Tuning a minibinder against the small subunit of nitrite reductase

A tyrosine, set in a helix beside an arginine, is the landmark of this site on the small subunit of nitrite reductase (NAD(P)H) from Gammaproteobacteria. The structures and changes in binding described here are all computed, not measured.

Target sequence: MSTVKNWTDICNLGDLVDNSGVCALVNGEQVAIFKIKQRDETYYYAISNWDPIGKANVLYRGLIGSVADKTVVISPLFKQRYCLASGECLDDEQRQVNVFGVRVEGNKVQLALAS

Starting 94-residue minibinder: GIYRIKEITLNLIDGDWVTLPDEDFKRPGKFKIANPEDYDENGEPLSPEEKERHRKILEENIPKEVTVKEAKKIAKKNGFEIKPISVKEHKVIQ

Computed backbone of the complex, before any changes:
Amino acid sequence: MSTVKNWTDICNLGDLVDNSGVCALVNGEQVAIFKIKQRDETYYYAISNWDPIGKANVLYRGLIGSVADKTVVISPLFKQRYCLASGECLDDEQRQVNVFGVRVEGNKVQLALAS
Amino acid sequence: GIYRIKEITLNLIDGDWVTLPDEDFKRPGKFKIANPEDYDENGEPLSPEEKERHRKILEENIPKEVTVKEAKKIAKKNGFEIKPISVKEHKVIQ
Repeated sequence: MSTVKNWTDICNLGDLVDNSGVCALVNGEQVAIFKIKQRDETYYYAISNWDPIGKANVLYRGLIGSVADKTVVISPLFKQRYCLASGECLDDEQRQVNVFGVRVEGNKVQLALAS
Repeated sequence: GIYRIKEITLNLIDGDWVTLPDEDFKRPGKFKIANPEDYDENGEPLSPEEKERHRKILEENIPKEVTVKEAKKIAKKNGFEIKPISVKEHKVIQ
């Protein structure tokens, strides 16, 4: 059995902000989308905007950095660090955030949504 | 023209880095709601008290000025250890 993924247009590439997050509401869920531009490399990540420790939709406004080759967002509320690629909380192994597939097709940013 | 520093990246120990928060907290995304932080996990509005608490915390993470000094201050407040390193500034015309 294979999982069918639907790529949904969310915004134009120009709507993203370098080394920062923007928030999109998709099917009732808030998704924080990050464009990380370091040196000459650009990476895109998408995670739930909900901080399960801080109990607030704030991750899109978090400080961006790296820890031991993992790109992280730091929650503005309690400073826990979430890996953008895996969703794991580096400060609490029992916590994580949902991660979404994200890609750029032409000038469109797309998210991979279930169903 | 006039330039404003949009972001500052501090390069840390052995290739780690941290970037100051985006100065543009009001940049319109493709939101159907204006203030994502005003809603809980299920999309329900937070109480006025919680909204104000969150607003204050988020405002505290906005640099008062975009300088290396302020960048280091905010990074330390967020738990990063700062060593003498290069700084990358990204400027935009305002």

Each round makes one or more swaps in the parent, the best design so far, and compares the variant with it. Swapped residues always belong to the binder.

Round 1 is Thr19→Leu + Lys30→Leu + Asn78→Phe. Thr19, in strand 2, touches target Asn19 and pairs backbones with Ile64. Loop residue Lys30 forms a salt bridge with target Asp15, and Asn78, in helix 2, rests against target Leu63 and Lys79. Edited this way, the binder is predicted to bind less strongly. No reliable pose emerges to show which swap is responsible.

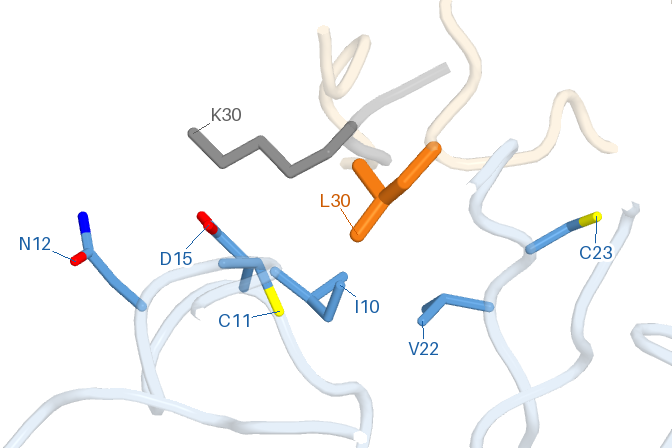
Lys30→Leu near target Asp15, Val22 and Cys23, with the old side chain gray, the new one orange and target residues blue. The close-ups each come from a single predicted structure, whose polar contacts are dashed; some don't hold up in repeat predictions, and the text doesn't count them.

Round 2, Asp22→Asn + Lys30→Leu, changes a loop residue with no lasting target contact along with the bridging lysine. If tested, it should come out behind the parent. Its placement on the target is uncertain.

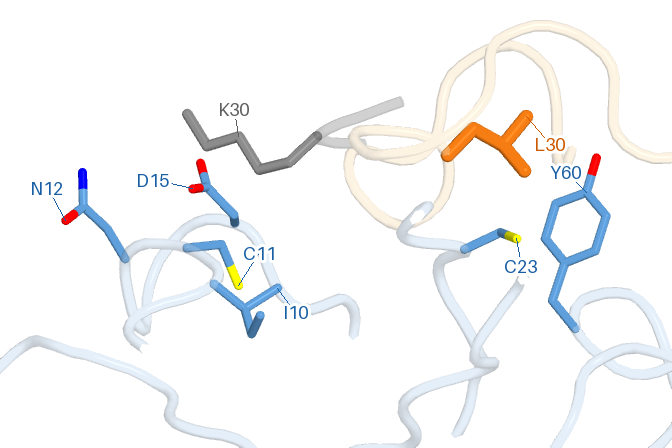
Lys30→Leu, overlaid on the parent's pose, near target Asp15 and Tyr60.

Round 3 is Phe25→Pro + Glu37→Pro + His54→Arg. In the loops, Phe25 has no stable partner, while Glu37 hydrogen-bonds to target Tyr60 and pairs with Arg61. His54, in helix 1, meets target Ala56. Once these swaps are introduced, the modelled interaction weakens and has no clear geometry. Prolines may restrict the loop, though neither is tried alone.

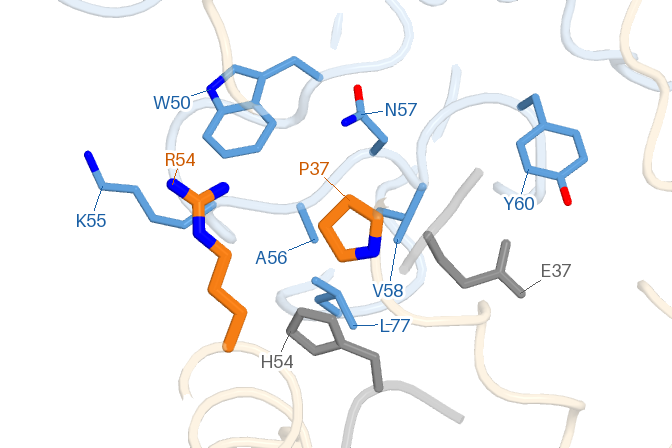
Glu37→Pro + His54→Arg near target Ala56, Asn57 and Tyr60.

Round 4 isolates Lys30→Leu, replacing the partner of target Asp15. The variant behaves as a compromised binder in the prediction, with no dependable pose. In this parent, leucine apparently does not make up for the salt bridge.

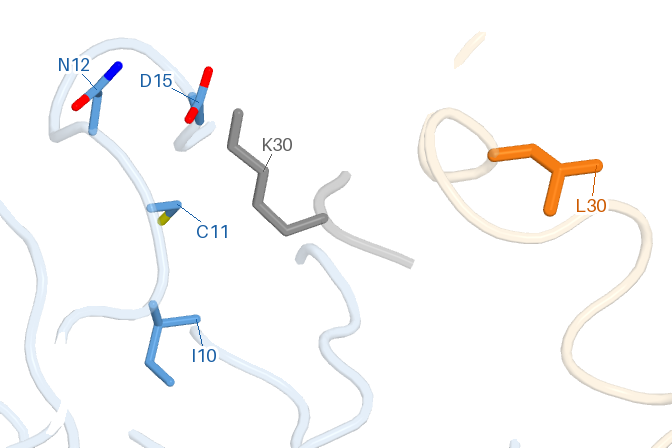
Lys30→Leu, overlaid on the parent's pose, near target Cys11 and Asp15.

Round 5 is Lys6→Ala + Phe25→Leu + Glu37→Met. Lys6, in strand 1, grazes target Asp18, Phe25 has no regular contact, and Glu37 holds target Tyr60 and Arg61. With these swaps, the binder is expected to bind less strongly. The structure is too uncertain to say why.

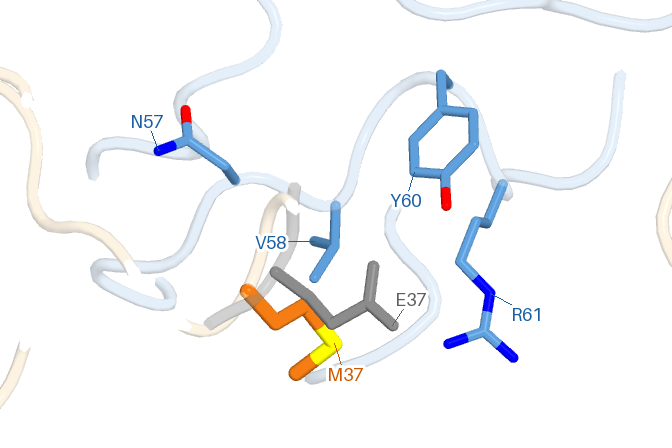
Glu37→Met near target Tyr60 and Arg61.

Round 6, Phe25→Gln + Lys30→Arg + Pro36→Val, brings in a loop proline that lies against target Cys23 and Tyr60 and bonds through its backbone to Gln30. In a test, this variant should trail the parent. Its pose is unresolved, even with a positive charge retained at position 30.

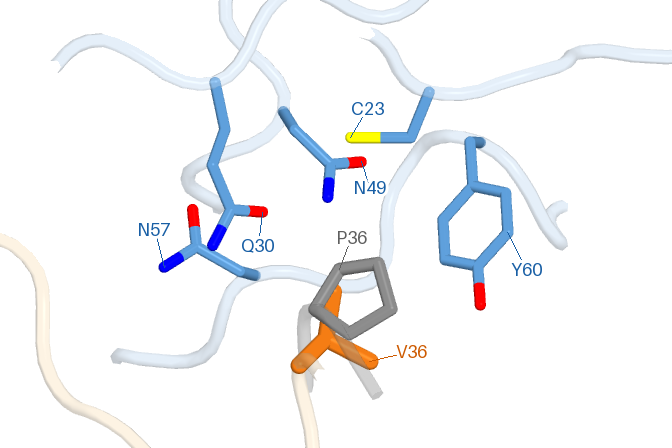
Pro36→Val, overlaid on the parent's pose, near target Cys23, Gln30 and Tyr60.

Round 7, Phe25→Tyr, adds a hydroxyl to a ring with no persistent target contact. Once it is in place, the computed interaction weakens. No trustworthy pose results, and the parent's contacts offer no explanation.

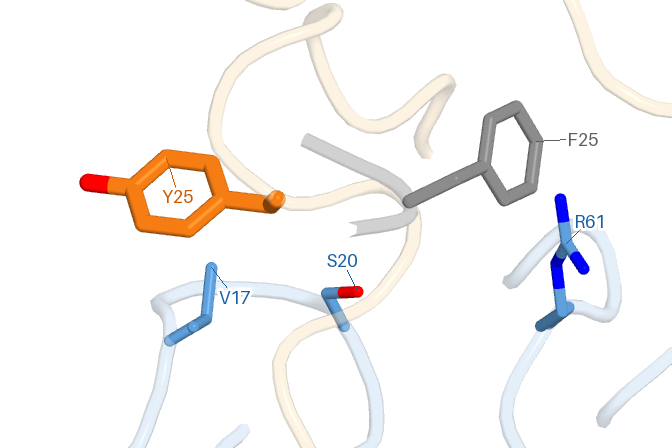
Phe25→Tyr, overlaid on the parent's pose, near target Val17, Ser20 and Arg61.

Round 8 is Trp17→Arg + Glu37→Ala + His90→Asp. Trp17, in strand 2, covers a target patch including Ile36, Ile64 and Gly65 and pairs backbones with Ser66. His90, in strand 3, has no regular partner. The variant is modelled as a poorer binder with no settled placement. Losing the broad aromatic face is one possible cause.

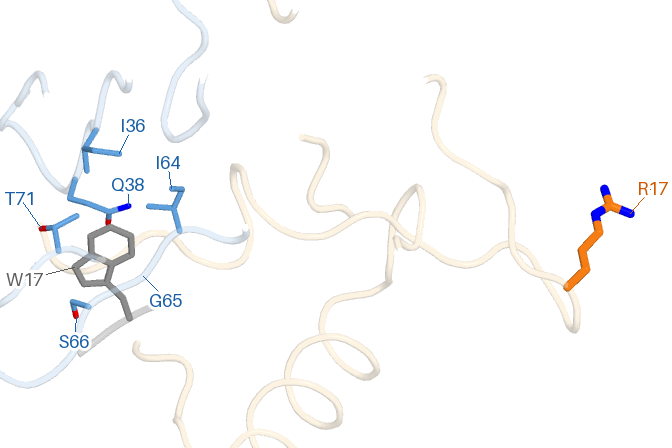
Trp17→Arg, overlaid on the parent's pose, near target Ile64, Gly65 and Ser66.

Round 9 is Arg27→Phe + Asn78→Tyr. Loop residue Arg27 bonds to the backbone of target Gly14 and touches Val17, while Asn78 meets target Leu63 and Lys79. So edited, the binder is predicted to hold less strongly. Neither new ring can be placed reliably.

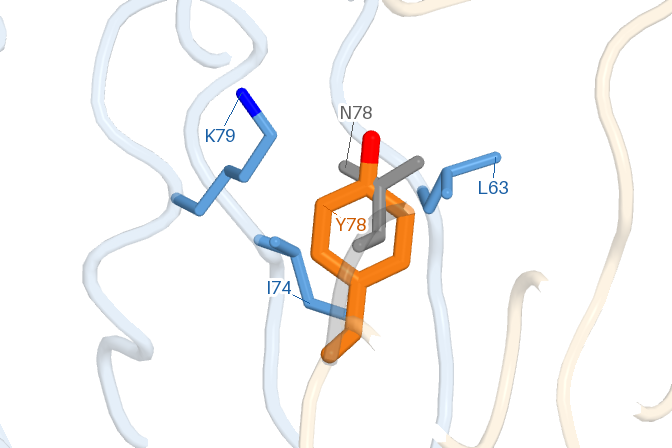
Asn78→Tyr near target Leu63, Ile74 and Lys79.

Round 10 is Phe31→Glu + Glu37→Ser + Ile57→Leu. Loop residue Phe31 lies across target Val22, Cys23 and Ala24, and Ile57, in helix 1, meets target Leu77. If tested, the variant should fall behind the parent. Its pose is unclear, but a carboxylate plausibly suits the nonpolar patch under Phe31 poorly.

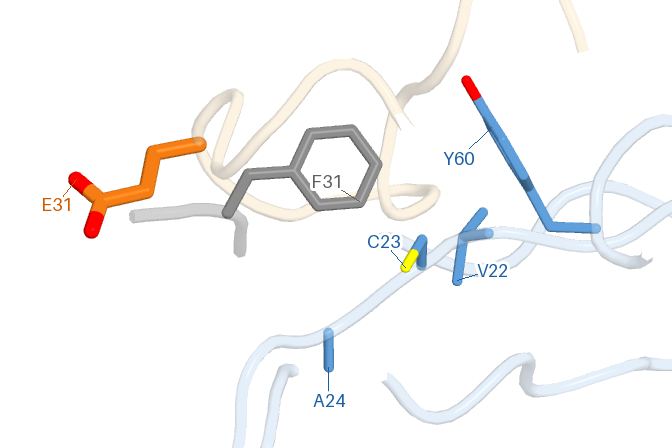
Phe31→Glu, overlaid on the parent's pose, near target Val22, Cys23 and Ala24.

Round 11, Lys30→Arg + Phe31→Tyr + Glu41→Arg, alters the partners of target Asp15 and Val22, plus a loop glutamate resting on target Trp50. With these swaps introduced, the predicted interaction weakens. Without a credible pose, the cause stays open.

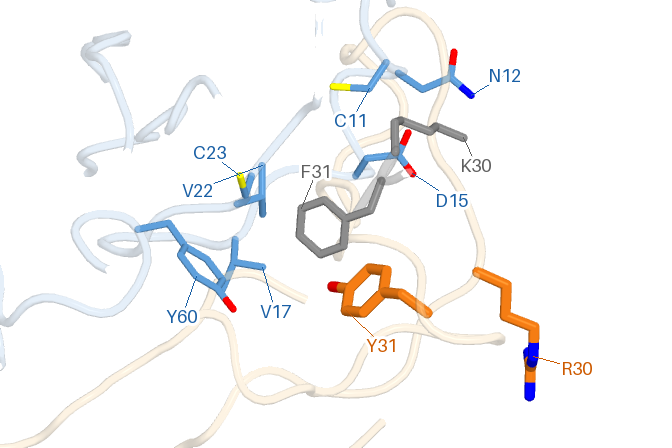
Lys30→Arg + Phe31→Tyr, overlaid on the parent's pose, near target Asp15 and Val22.

Round 12 is Asp16→Gly + Pro21→Lys + Lys30→Leu, still on the starting design. Asp16, in strand 2, bonds to target Ser66 and the Ala68 backbone and touches Val67. Loop residue Pro21 grazes target Leu63, and Lys30 pairs with target Asp15. The variant behaves as a greatly improved binder in the prediction and becomes the parent.

Gly16 only brushes target Ser66, Lys21 leans on target Asn19, and Leu30 reaches target Tyr60. Binder Val18 gains packing against target Ile74, as does binder Glu37 against Tyr60, while binder Glu7 and Trp17 lose target Asn19 and Ile36, respectively. Since Lys30→Leu alone is unfavorable, its companions matter. Adding glycine or removing proline may let the backbone settle differently.

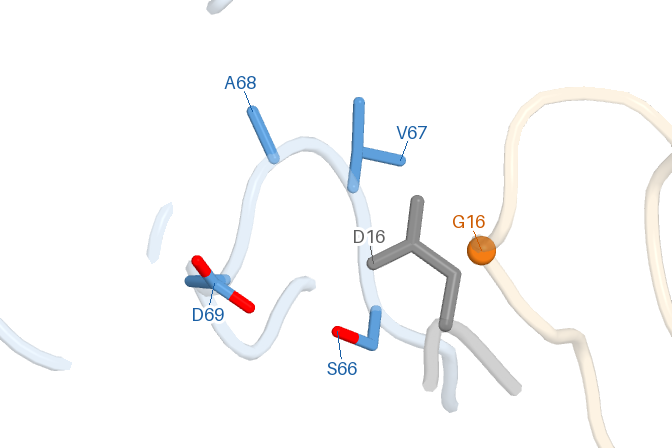
Asp16→Gly near target Ser66, Val67 and Ala68.

Round 13 is Glu23→Ser + Glu37→Leu. Both loop glutamates form salt bridges with target Arg61, and Glu37 also engages Tyr60. Edited this way, the binder is predicted to bind more strongly, and both swaps carry forward. Ser23 skims target Val17, Asp18 and Ser20, Leu37 skims target Ala56, Asn57 and Val58, and binder Phe80 settles against target Ile74. These contacts hardly explain the gain, but the salt bridges appear dispensable.

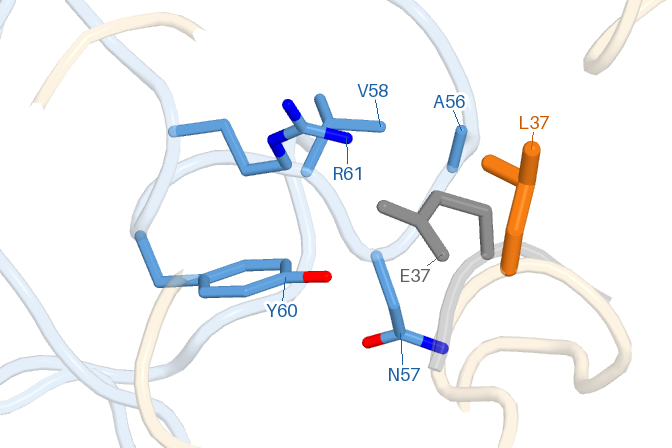
Glu37→Leu near target Asn57, Tyr60 and Arg61.

Round 14 is Val18→Met + Asn78→Asp. Val18, in strand 2, sits against target Leu63 and Ile74, and Asn78 against target Lys79. If tested, the variant should come out far behind the parent. It has no dependable pose. Methionine may fit less neatly than valine, or aspartate may be unwelcome despite the nearby lysine.

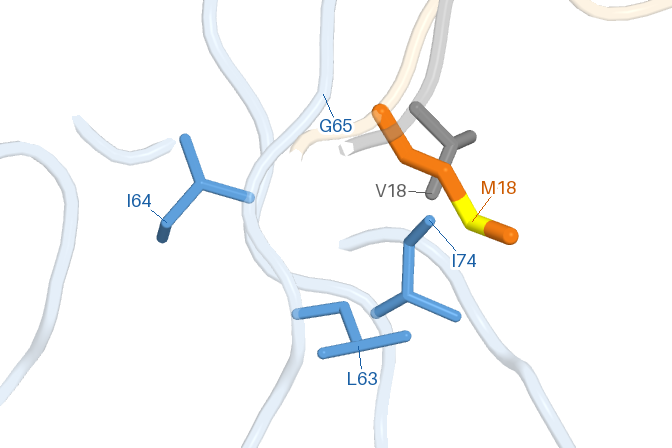
Val18→Met near target Leu63 and Ile74.

Round 15 is Thr19→Leu alone. In this parent, the threonine bonds to the backbone of target Ile64 through both its backbone and its side chain. Once leucine is introduced, the modelled interaction strengthens, making this the new parent. Leu19 keeps the backbone pairing and nestles against target Asn19, suggesting that packing is worth more here than the hydroxyl's bond.

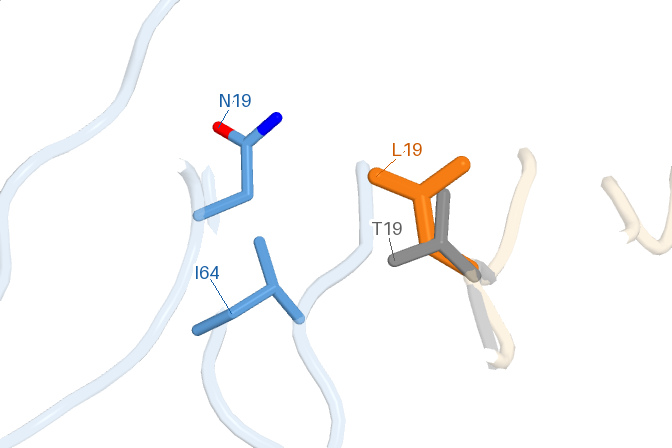
Thr19→Leu near target Asn19 and Ile64.

Round 16, Asn78→Phe, replaces the small amide beside target Lys79. The variant behaves as a severely compromised binder in the prediction. Yet the ring contacts target Pro76, Phe78 and Lys79, and binder Leu58 gains target Arg61. The contacts do not explain the loss, though the extra bulk may disturb the fit of helix 2.

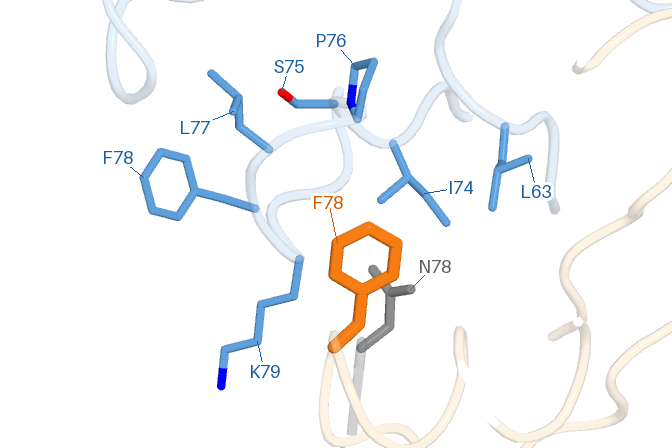
Asn78→Phe near target Pro76, Phe78 and Lys79.

Round 17, Asp22→Asn, neutralizes a loop residue with no lasting target contact. With this swap, the binder is expected to bind far less strongly. Asparagine finds no partner either, so the interface gives no explanation. The charge might help shape the binder's own loop.

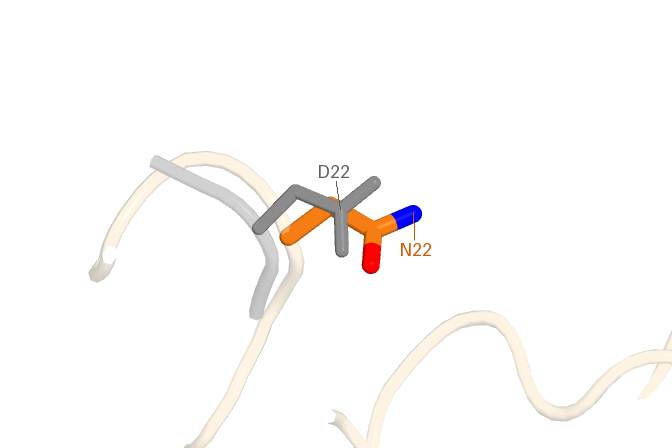
Asp22→Asn, with no target residue near enough to draw.

Round 18 is Leu19→Ser + Ile74→Val. Leu19 touches target Asn19 and pairs with Ile64, while binder Ile74, in helix 2, rests on target Leu63. In a test, the variant should finish behind the parent. Ser19 keeps only the backbone bond and Val74 scarcely reaches Leu63, so lost packing at either position is a likely cause.

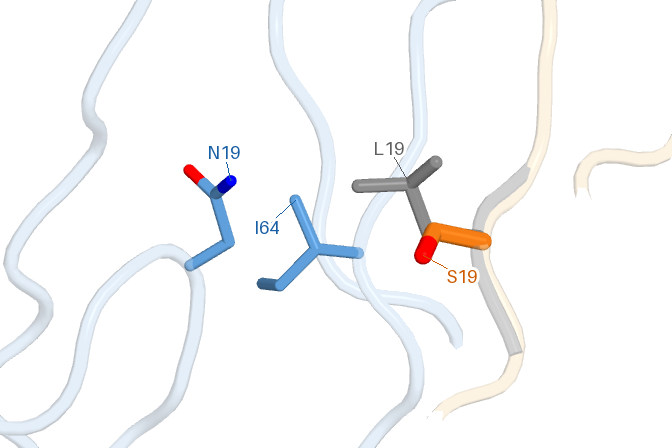
Leu19→Ser near target Asn19 and Ile64.

The best design is the one from round 15, carrying Asp16→Gly + Thr19→Leu + Pro21→Lys + Glu23→Ser + Lys30→Leu + Glu37→Leu. It is predicted to bind far better than the start, with a confidently modelled interface.

Final sequence: GIYRIKEITLNLIDGGWVLLKDSDFKRPGLFKIANPLDYDENGEPLSPEEKERHRKILEENIPKEVTVKEAKKIAKKNGFEIKPISVKEHKVIQ

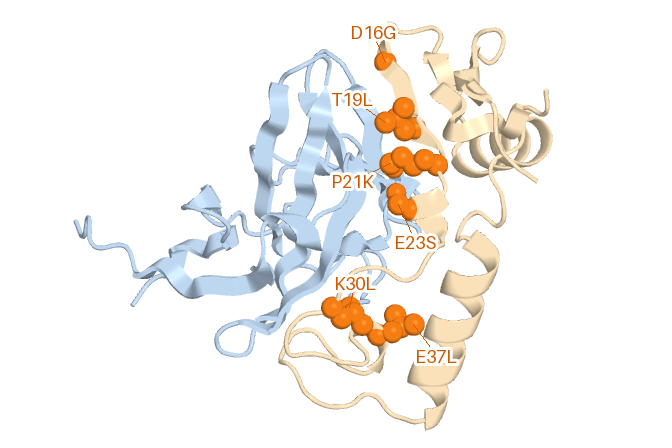
The final complex, with the target pale blue, the binder pale orange and side chains that differ from the start as orange spheres.

The predictions favor a binder anchored by backbone pairing and nonpolar packing. In strand 2, aromatic Trp17 and aliphatic Leu19 pair with target Ser66 and Ile64, while compact Val18 meets target Leu63 and Ile74. In the loop, Gly29 and Phe31 pair with the target strand around Cys23, the ring covers Val22 and Ala24, and Pro28, Leu30 and Pro36 gather around target Tyr60. From the helices, binder Ile57 and Leu58 cover target Leu77, and binder Ile74 meets target Leu63.

Among the swaps, the predictions favor Leu19 individually, Gly16, Lys21 and Leu30 as a set, and neutral Ser23 and Leu37 as a pair. They favor keeping acidic Asp22 and small, neutral Asn78, and disfavor asparagine at 22, phenylalanine at 78 and, in the starting design, tyrosine at 25. On the weaker evidence of combined swaps, they also argue against charges at 17 or 31, methionine at 18, and shorter side chains at 19 or 74.